Antibody Fv variants against a bacterial RidA family protein

The target is a bacterial RidA family protein: MAEQTKQVLDNIKSVLALAGCTMEDVVKTHVYVQDARDFGGFNAVYANYFPKDPPARTTAEARLMIDIKVEIEAIAYKPL

The starting Fv, numbered sequentially along its heavy (H:) and light (L:) chains: VH: QVQLVESGGGVVQPGGSLRLSCAASGFTFSSAYMHWVRQVPGKGLEWVAIIADDGSFKYYADSVQGRFTISRDNSKKTLFLRMNSLRAEDTAVYYCAKDLGQYPYLSYWGQGTLVTVSS VL: DIQMTQSPSTLSASVGDRVTITCRASQGIYDHLAWYQQKPGKAPKLLIYKASTLQSGVPSRFSGSGSGTEFTLTITSLQPEDFATYYCQQILRSFTFGQGTKVEIK

This is the structural model for those sequences.
Amino acid sequence: MAEQTKQVLDNIKSVLALAGCTMEDVVKTHVYVQDARDFGGFNAVYANYFPKDPPARTTAEARLMIDIKVEIEAIAYKPL
Amino acid sequence: QVQLVESGGGVVQPGGSLRLSCAASGFTFSSAYMHWVRQVPGKGLEWVAIIADDGSFKYYADSVQGRFTISRDNSKKTLFLRMNSLRAEDTAVYYCAKDLGQYPYLSYWGQGTLVTVSS
Amino acid sequence: DIQMTQSPSTLSASVGDRVTITCRASQGIYDHLAWYQQKPGKAPKLLIYKASTLQSGVPSRFSGSGSGTEFTLTITSLQPEDFATYYCQQILRSFTFGQGTKVEIK
């Protein structure tokens, strides 16, 4: 779980950077975990990416693709 | 100050039901993940359940899955544990606990409420 | 499931002693470990999180170390208020506690 959570959030960070945004511009996340037992390990990594003023988060247990433990979608907003 | 006050404990017969409540104050309840943890008097700690800040995610220990329901009312700043089909091994002090921000470590605990399951 | 085993189960010590408590996980948990202190009739108190980070308000005589499968809690100079039961908890997969270590006055 920890490695996949890091990979997903690093990918989001890279995509946001192409749009001129940072993780601080994220206002909402949707988190899907395949196995609820892994939530603690997911969250221990996730918290490092949003140390101050974390975005609103919806978390659900969902069936994901084979070998995928976590999926994260992010919504960013950067006002003028 | 963070305060968590459990209530609703008592004596119940096997197969019975109880609903525990936890009144929260001193923090933004609607932004906190909440847990229930239990302890048989004189014994160790057992984690019971977690609920997300918006209630969208719930998870239970195998020992209580299908019998217990965690829930919350953010407008009343209250956490609940509904316990059905109670067994003697469910006899314990039940604590509600708040995590440490986004980290799932239990930074603040209530005083606990005793549930006794006996005939 | 990840089993957490503490040693010793009971420890007798005197004020001023250096005390070390060990917690072992049945599989690697990185640094995803917390330590709690519990006094009789009281709720547990968080001491250490992320294996080695001291919680706010916890005296500096407490320290945590380790990663992977083996973790230690150390009290460098035991005080009268430190006689209590200590629990570790892993948070990698579910939230399993160790069985506890009771620190008693010698």
């Amino acid at each position: 779980m920890a490695e996949q959570t890091k990979q997903v959030l690093d990918n989001i960070k890279s995509v946001l950077a192409l749009a001129g945004c940072t993780m601080e511009d994220v206002v909402k996340t949707h988190v899907y975990v395949q196995d609820a037992r892994d939530f603690g390990g997911f969250n221990a990594v996730y918290a490092n990416y949003f140390p101050k003023d974390p975005p609103a988060r919806t978390t659900a247990e969902a069936r994901l693709m084979i070998d995928i433990k976590v999926e994260i979608e992010a919504i960013a907003y950067k006002p003028l | 100050q963070v305060q968590l006050v459990e209530s609703g404990g008592g004596v119940v017969q096997p197969g019975g039901s109880l609903r525990l409540s936890c009144a929260a104050s001193g923090f933004t309840f609607s932004s906190a993940y909440m847990h229930w943890v239990r302890q048989v008097p004189g014994k160790g700690l057992e984690w019971v359940a977690i609920i997300a800040d918006d209630g969208s995610f719930k998870y239970y220990a195998d020992s209580v899955q299908g019998r217990f329901t965690i829930s919350r009312d953010n407008s009343k700043k209250t956490l609940f544990l509904r316990m059905n089909s109670l067994r003697a091994e469910d006899t314990a002090v039940y604590y509600c606990a708040k995590d440490l921000g986004q980290y799932p470590y239990l930074s603040y605990w209530g005083q606990g409420t005793l549930v006794t399951v006996s005939s | 499931d990840i089993q957490m085993t503490q040693s010793p189960s009971t420890l007798s010590a005197s004020v001023g002693d250096r005390v070390t408590i060990t917690c072992r996980a049945s599989q690697g948990i990185y640094d995803h470990l917390a330590w709690y202190q519990q006094k009789p009739g009281k709720a547990p108190k968080l001491l250490i999180y992320k294996a080695s980070t001291l919680q706010s308000g916890v005296p500096s005589r407490f320290s945590g170390s380790g990663s992977g499968t083996e973790f230690t809690l150390t009290i460098t100079s035991l005080q009268p208020e430190d006689f209590a039961t200590y629990y570790c908890q892993q948070i990698l997969r579910s939230f399993t506690f160790g069985q506890g270590t009771k620190v008693e006055i010698k």

All structures and effects on binding described here are computed predictions, and none is a measurement.

The first variant is H:I50M/H:F57Y, made in CDR-H2 of the starting Fv, which has no reliable placement on the target and so no contacts to assign. The pair is expected to hurt, and the starting Fv remains the parent sequence, the best design so far. The variant cannot be placed reliably either, so contacts do not explain the result.

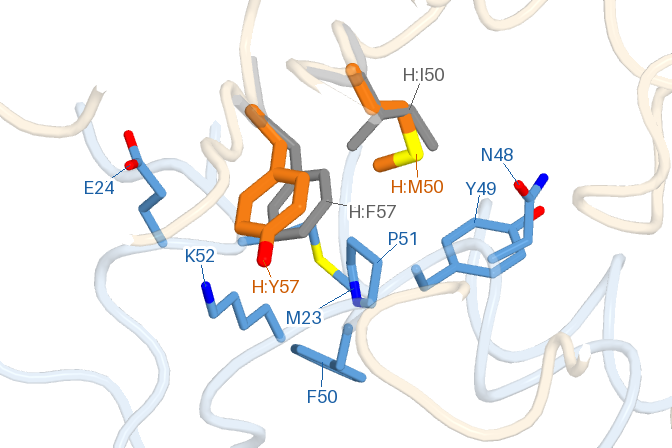
H:I50M/H:F57Y near target M23, E24 and N48 to K52, with the old binder laid onto the new pose, old side chains in gray, new ones in orange and target residues in blue. The close-ups each come from a single predicted structure, whose polar contacts are dashed; some don't hold up in repeat predictions, and the text doesn't count them.

L:L92D replaces a CDR-L3 leucine, likewise without assignable contacts, with aspartate. This is expected to help, and the variant becomes the parent sequence. The Fv now takes a defined position, with a backbone-to-backbone hydrogen bond between L:D92 and target G41. That bond does not involve the side chain, so aspartate may act indirectly, perhaps through the shape of the loop.

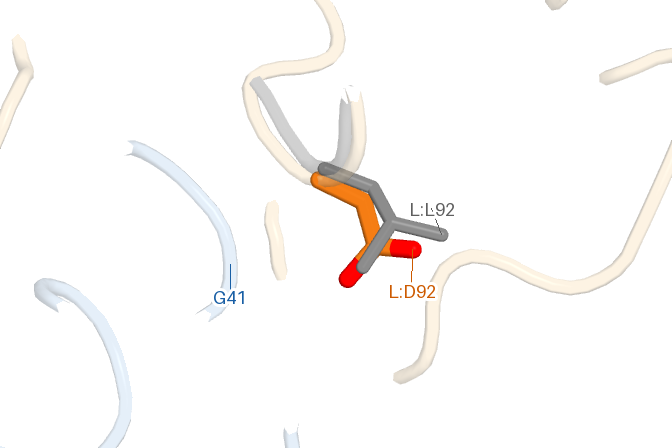
L:L92D beside target G41.

H:D53N/L:I91V alters an aspartate that grazes target R57 and an isoleucine that rests on target G40 and bonds to the G41 backbone. No real change is expected, and neither substitution is kept. H:N53 still grazes R57, while L:V91 keeps the backbone bond but loses G40, and H:P104 gains contact with target A44. The small packing changes may offset each other.

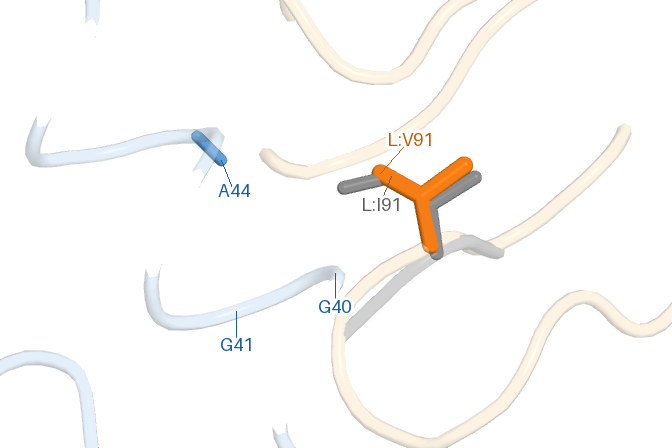
L:I91V with target G40, G41 and A44.

H:Y59S removes a CDR-H2 ring that lies against target A36 and R37. Predicted binding is about the same, so tyrosine stays. Serine touches A36 and hydrogen bonds to its backbone, which may make up for losing R37. Elsewhere H:F57 gains target A60, while H:Q102 loses target A47 and L:I91 loses target G40.

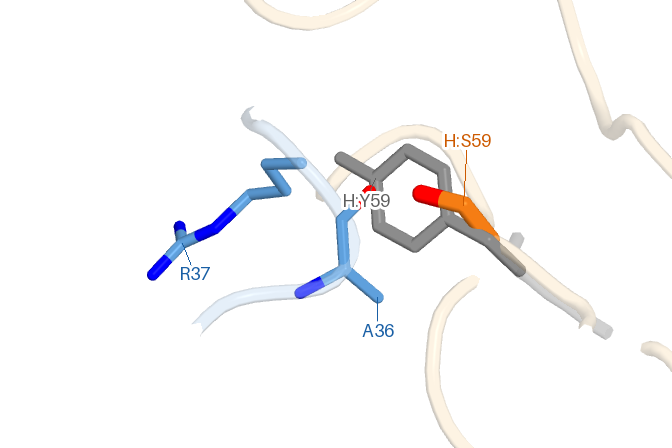
H:Y59S next to target A36 and R37.

L:R93F replaces a CDR-L3 arginine that forms salt bridges with target D35 and D38 and lies against the like-charged target R37. The substitution is expected neither to help nor to hurt, and is not carried forward. Phenylalanine packs against R37 and D38. Relief from charge repulsion plausibly balances the lost salt bridges.

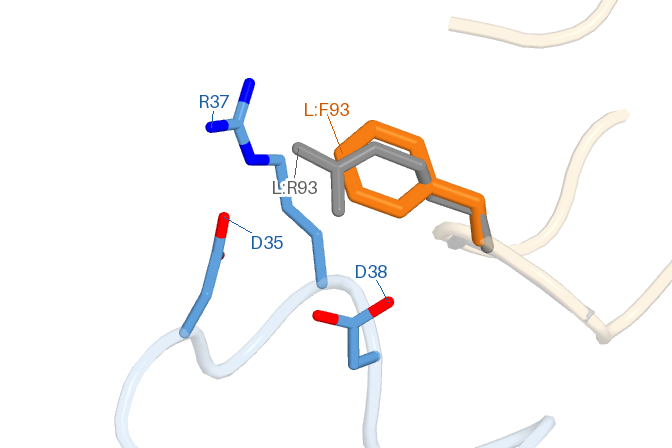
L:R93F among target D35, R37 and D38.

In CDR-H1, H:Y33H changes a tyrosine that contacts target F39 and hydrogen bonds to target T59. The expected effect is neutral, and the parent sequence stands. Histidine keeps the F39 contact and bonds to target R57 instead, so the smaller polar ring appears to do a similar job.

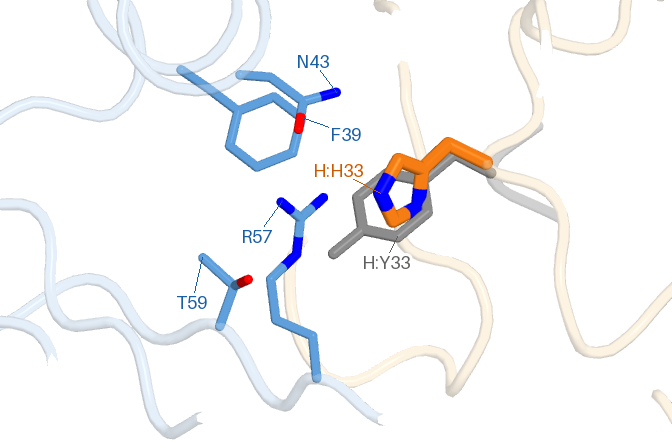
H:Y33H with target F39, N43, R57 and T59.

H:F57S puts serine in place of a CDR-H2 phenylalanine nestled against target A36, F39 and T59. It is expected to hurt badly and is dropped. The Fv no longer has a dependable position, probably because a small polar side chain cannot cover this largely nonpolar patch.

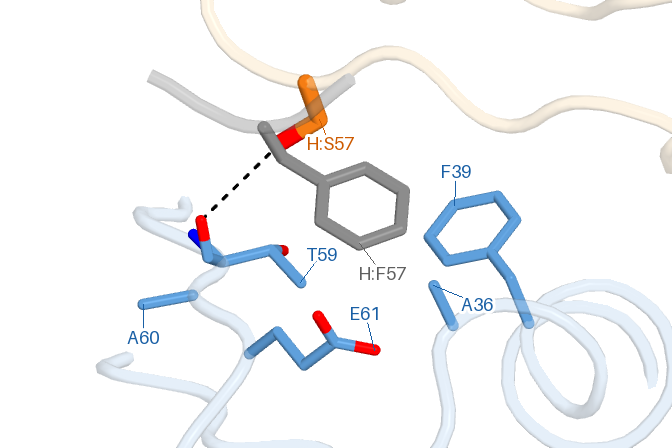
H:F57S facing target A36, F39, T59, A60 and E61.

H:Y59K exchanges the tyrosine on target A36 and R37 for lysine. This is expected to hurt a great deal, so tyrosine is retained. No convincing complex is predicted. Since serine is tolerated here, the likelier cause is a positive charge beside R37 rather than loss of the ring.

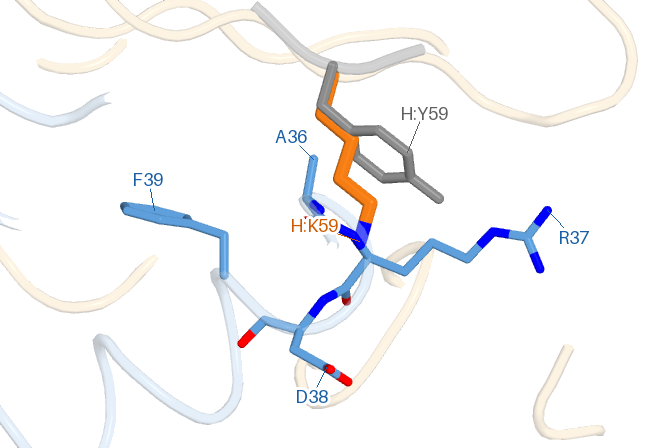
H:Y59K laid onto the earlier design's pose, with target A36, R37, D38 and F39.

H:F57K places lysine where phenylalanine meets target A36, F39 and T59. The substitution is expected to hurt severely and is discarded. The binding position becomes uncertain. Lysine is longer than serine, but it presumably cannot match the flat face of the ring, and its charge would be costly to bury.

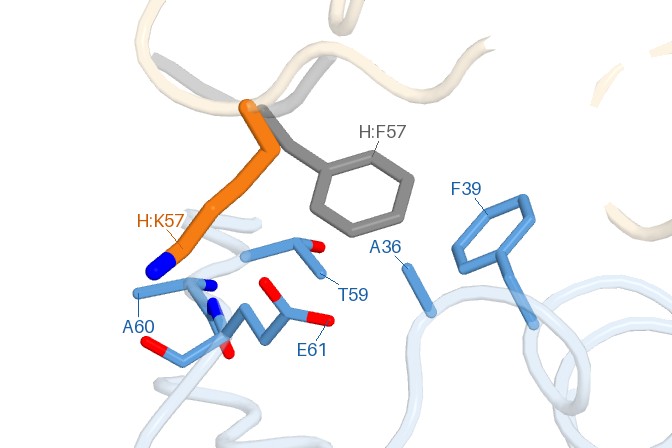
H:F57K overlaid on the earlier design's pose, near target A36, F39 and T59 to E61.

H:F57I/L:I91K changes that same phenylalanine along with the isoleucine at target G40 and G41. Together they are expected to hurt greatly, and the parent sequence is unchanged. The variant has no trustworthy placement. Loss of the aromatic ring, a new charge against the target glycines, or both could be responsible.

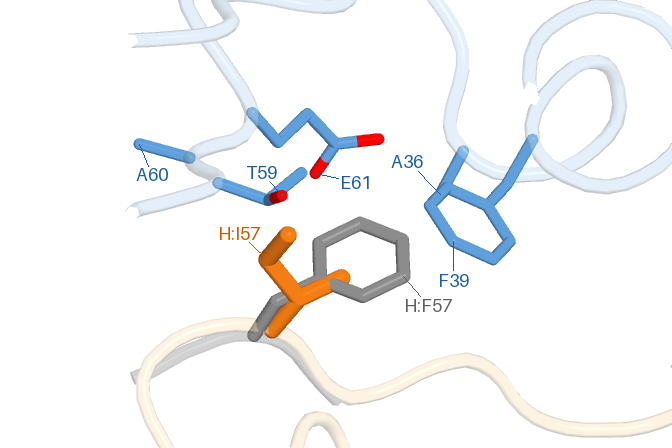
H:F57I set onto the earlier design's pose, with target A36, F39 and T59 to E61.

H:Q102N shortens a CDR-H3 glutamine that contacts target A47 and P54, hydrogen bonds to the target F50 backbone, and bonds through its own backbone to target N43. Little difference is expected, and glutamine stays. Asparagine preserves everything except the F50 bond, which suggests that this bond contributes little.

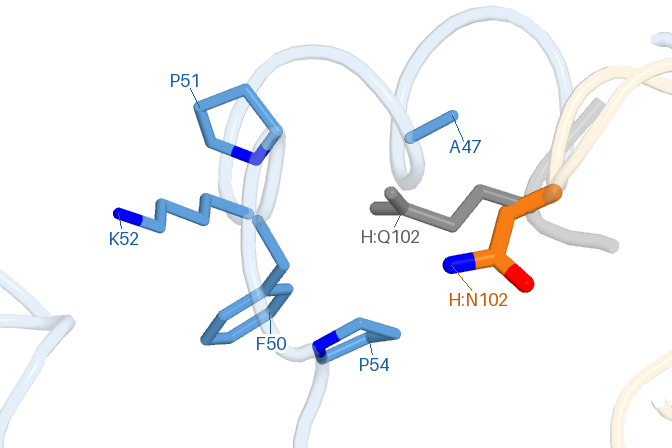
H:Q102N alongside target A47, F50, P51, K52 and P54.

H:P104Y swaps a CDR-H3 proline, which sits against target G40 and N43, for tyrosine. It is expected to hurt heavily and is not kept. The Fv loses its defined position, possibly because the bulky ring does not fit so close to the target helix.

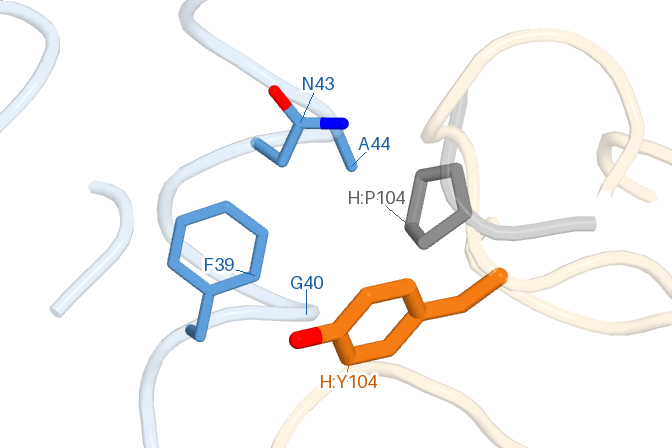
H:P104Y at target F39, G40, N43 and A44.

L:R93Q puts a neutral amide in place of the arginine that pairs with target D35 and D38 beside R37. Predicted binding holds level, and arginine remains. Glutamine touches R37 and hydrogen bonds to D38, while H:Q102 loses its bond to target F50. As with phenylalanine at this position, the salt bridges appear dispensable.

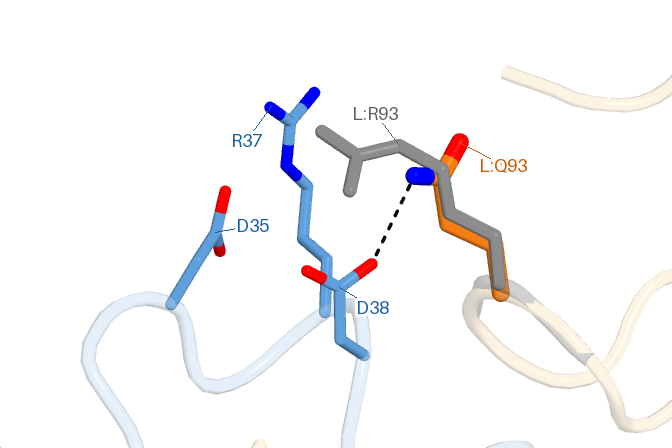
L:R93Q with target D35, R37 and D38.

H:D54Q alters a CDR-H2 aspartate that only brushes target T58. No appreciable effect is expected, so the parent sequence carries on. Glutamine makes no consistent target contact, as might be expected at the edge of the interface. Elsewhere H:P104 picks up target A44, and the bond from H:Q102 to target F50 disappears.

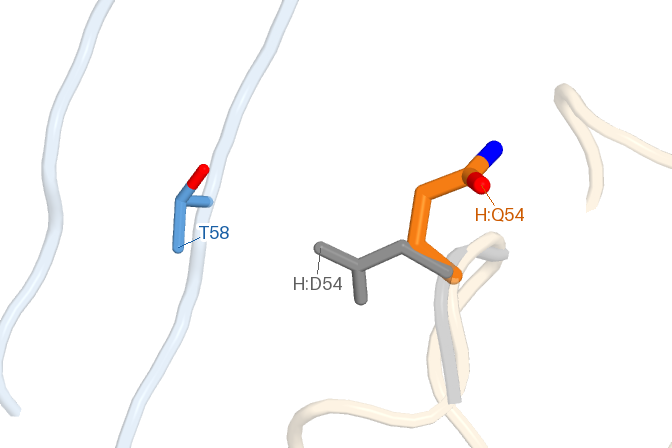
H:D54Q near target T58.

H:P104D introduces aspartate in place of the proline against target G40 and N43. This is expected to help greatly, and it joins L:L92D in the parent sequence. H:D104 hydrogen bonds to N43, although L:I91 loses its G40 contact. A short hydrogen bond acceptor probably suits the N43 amide and the limited room. Given the tyrosine result, simply removing proline is unlikely to explain the gain.

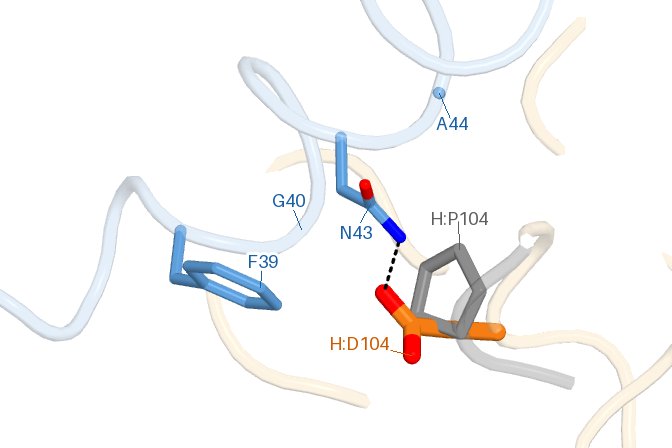
H:P104D at target F39, G40, N43 and A44.

H:S56W/L:H32F changes a CDR-H2 serine that skims target T59 and a CDR-L1 histidine that contacts target A44. The pair is expected to help, and both enter the parent sequence. H:W56 still only skims T59, whereas L:F32 lies against target A2, G41 and A44. Broader nonpolar packing over these small residues is a plausible reason, but neither substitution is tested alone.

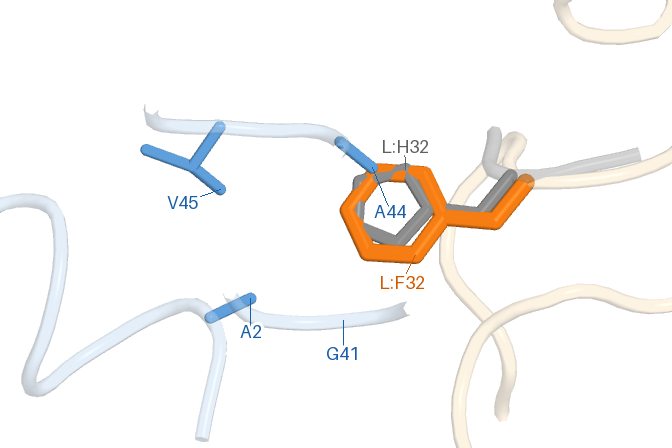
L:H32F with target A2, G41, A44 and V45.

H:Y33L/H:Y59L replaces two tyrosines, the first touching target F39 and now bonded to target R57, the second lying on target A36 and R37. The net effect is expected to be negligible, and both tyrosines stay. The leucines keep the packing but not the R57 hydrogen bond. H:D53 gains a salt bridge to R57, H:D54 bonds to the target T59 backbone, and H:Y103 packs against target N48. These gains may offset the losses, which also include the bonds from H:Q102 to target F50 and from L:Y30 to target E3.

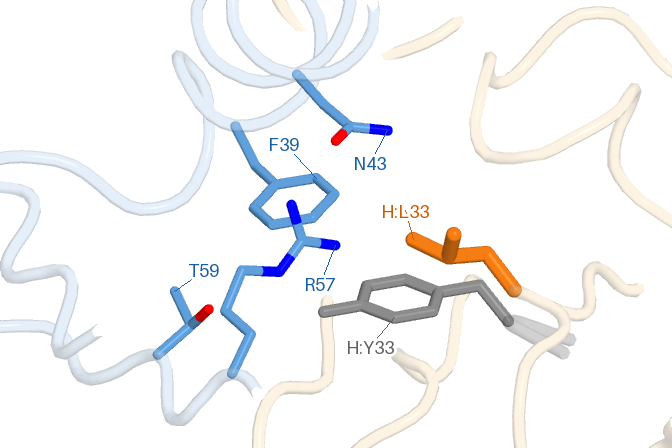
H:Y33L beside target F39, N43, R57 and T59.

H:Y103F removes the hydroxyl from a CDR-H3 tyrosine that rests on target A47 and hydrogen bonds to target N48. It is expected to hurt sharply, and tyrosine is kept. The Fv can no longer be placed with confidence. Because the ring is unchanged, the lost bond to N48 is the likely cause.

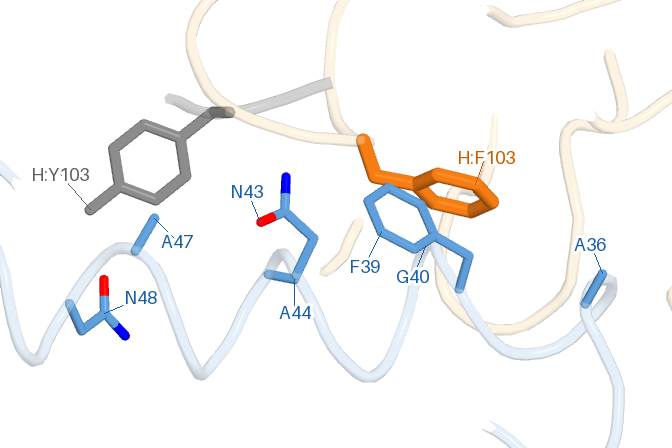
H:Y103F laid onto the earlier design's pose, with target residues including N43, A44, A47 and N48.

The best design overall carries H:S56W/H:P104D/L:H32F/L:L92D: VH: QVQLVESGGGVVQPGGSLRLSCAASGFTFSSAYMHWVRQVPGKGLEWVAIIADDGWFKYYADSVQGRFTISRDNSKKTLFLRMNSLRAEDTAVYYCAKDLGQYDYLSYWGQGTLVTVSS VL: DIQMTQSPSTLSASVGDRVTITCRASQGIYDFLAWYQQKPGKAPKLLIYKASTLQSGVPSRFSGSGSGTEFTLTITSLQPEDFATYYCQQIDRSFTFGQGTKVEIK

Its interface is confidently modelled, and it is predicted to bind far better than the starting Fv.

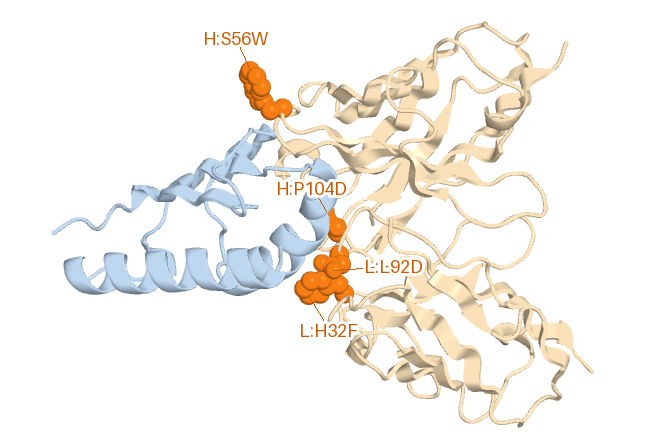
The whole final complex, with the target in pale blue, the binder in pale orange and side chains that differ from the start as orange spheres.

The predictions favor a binder that follows the helical target surface from A36 to N48, combining nonpolar cover with well-placed hydrogen bonds. In CDR-H3, they favor a short acceptor, H:D104, for target N43 and the hydroxyl of H:Y103 for target N48. Target F39 is covered by H:Y33, H:I50 and H:F57, and phenylalanine is preferred over every alternative tried at H:57. On the light chain, L:I91 and L:D92 bond to target G41 and L:S94 to target R37, all backbone to backbone, while L:F95 covers target G40. Aspartate is favored over leucine at L:92, and so is the aromatic pair L:F32 and H:W56 over the original residues, with L:F32 spanning target A2, G41 and A44.

Target R37 forms salt bridges with H:D62 and L:D1 in the final model, and nearby H:59 tolerates the uncharged side chains tried. There is also latitude at H:33, H:53, H:54, H:102 and L:93. The predictions argue against lysine at H:59, a small polar or charged residue at H:57, a bulky ring at H:104 and loss of the hydroxyl at H:103.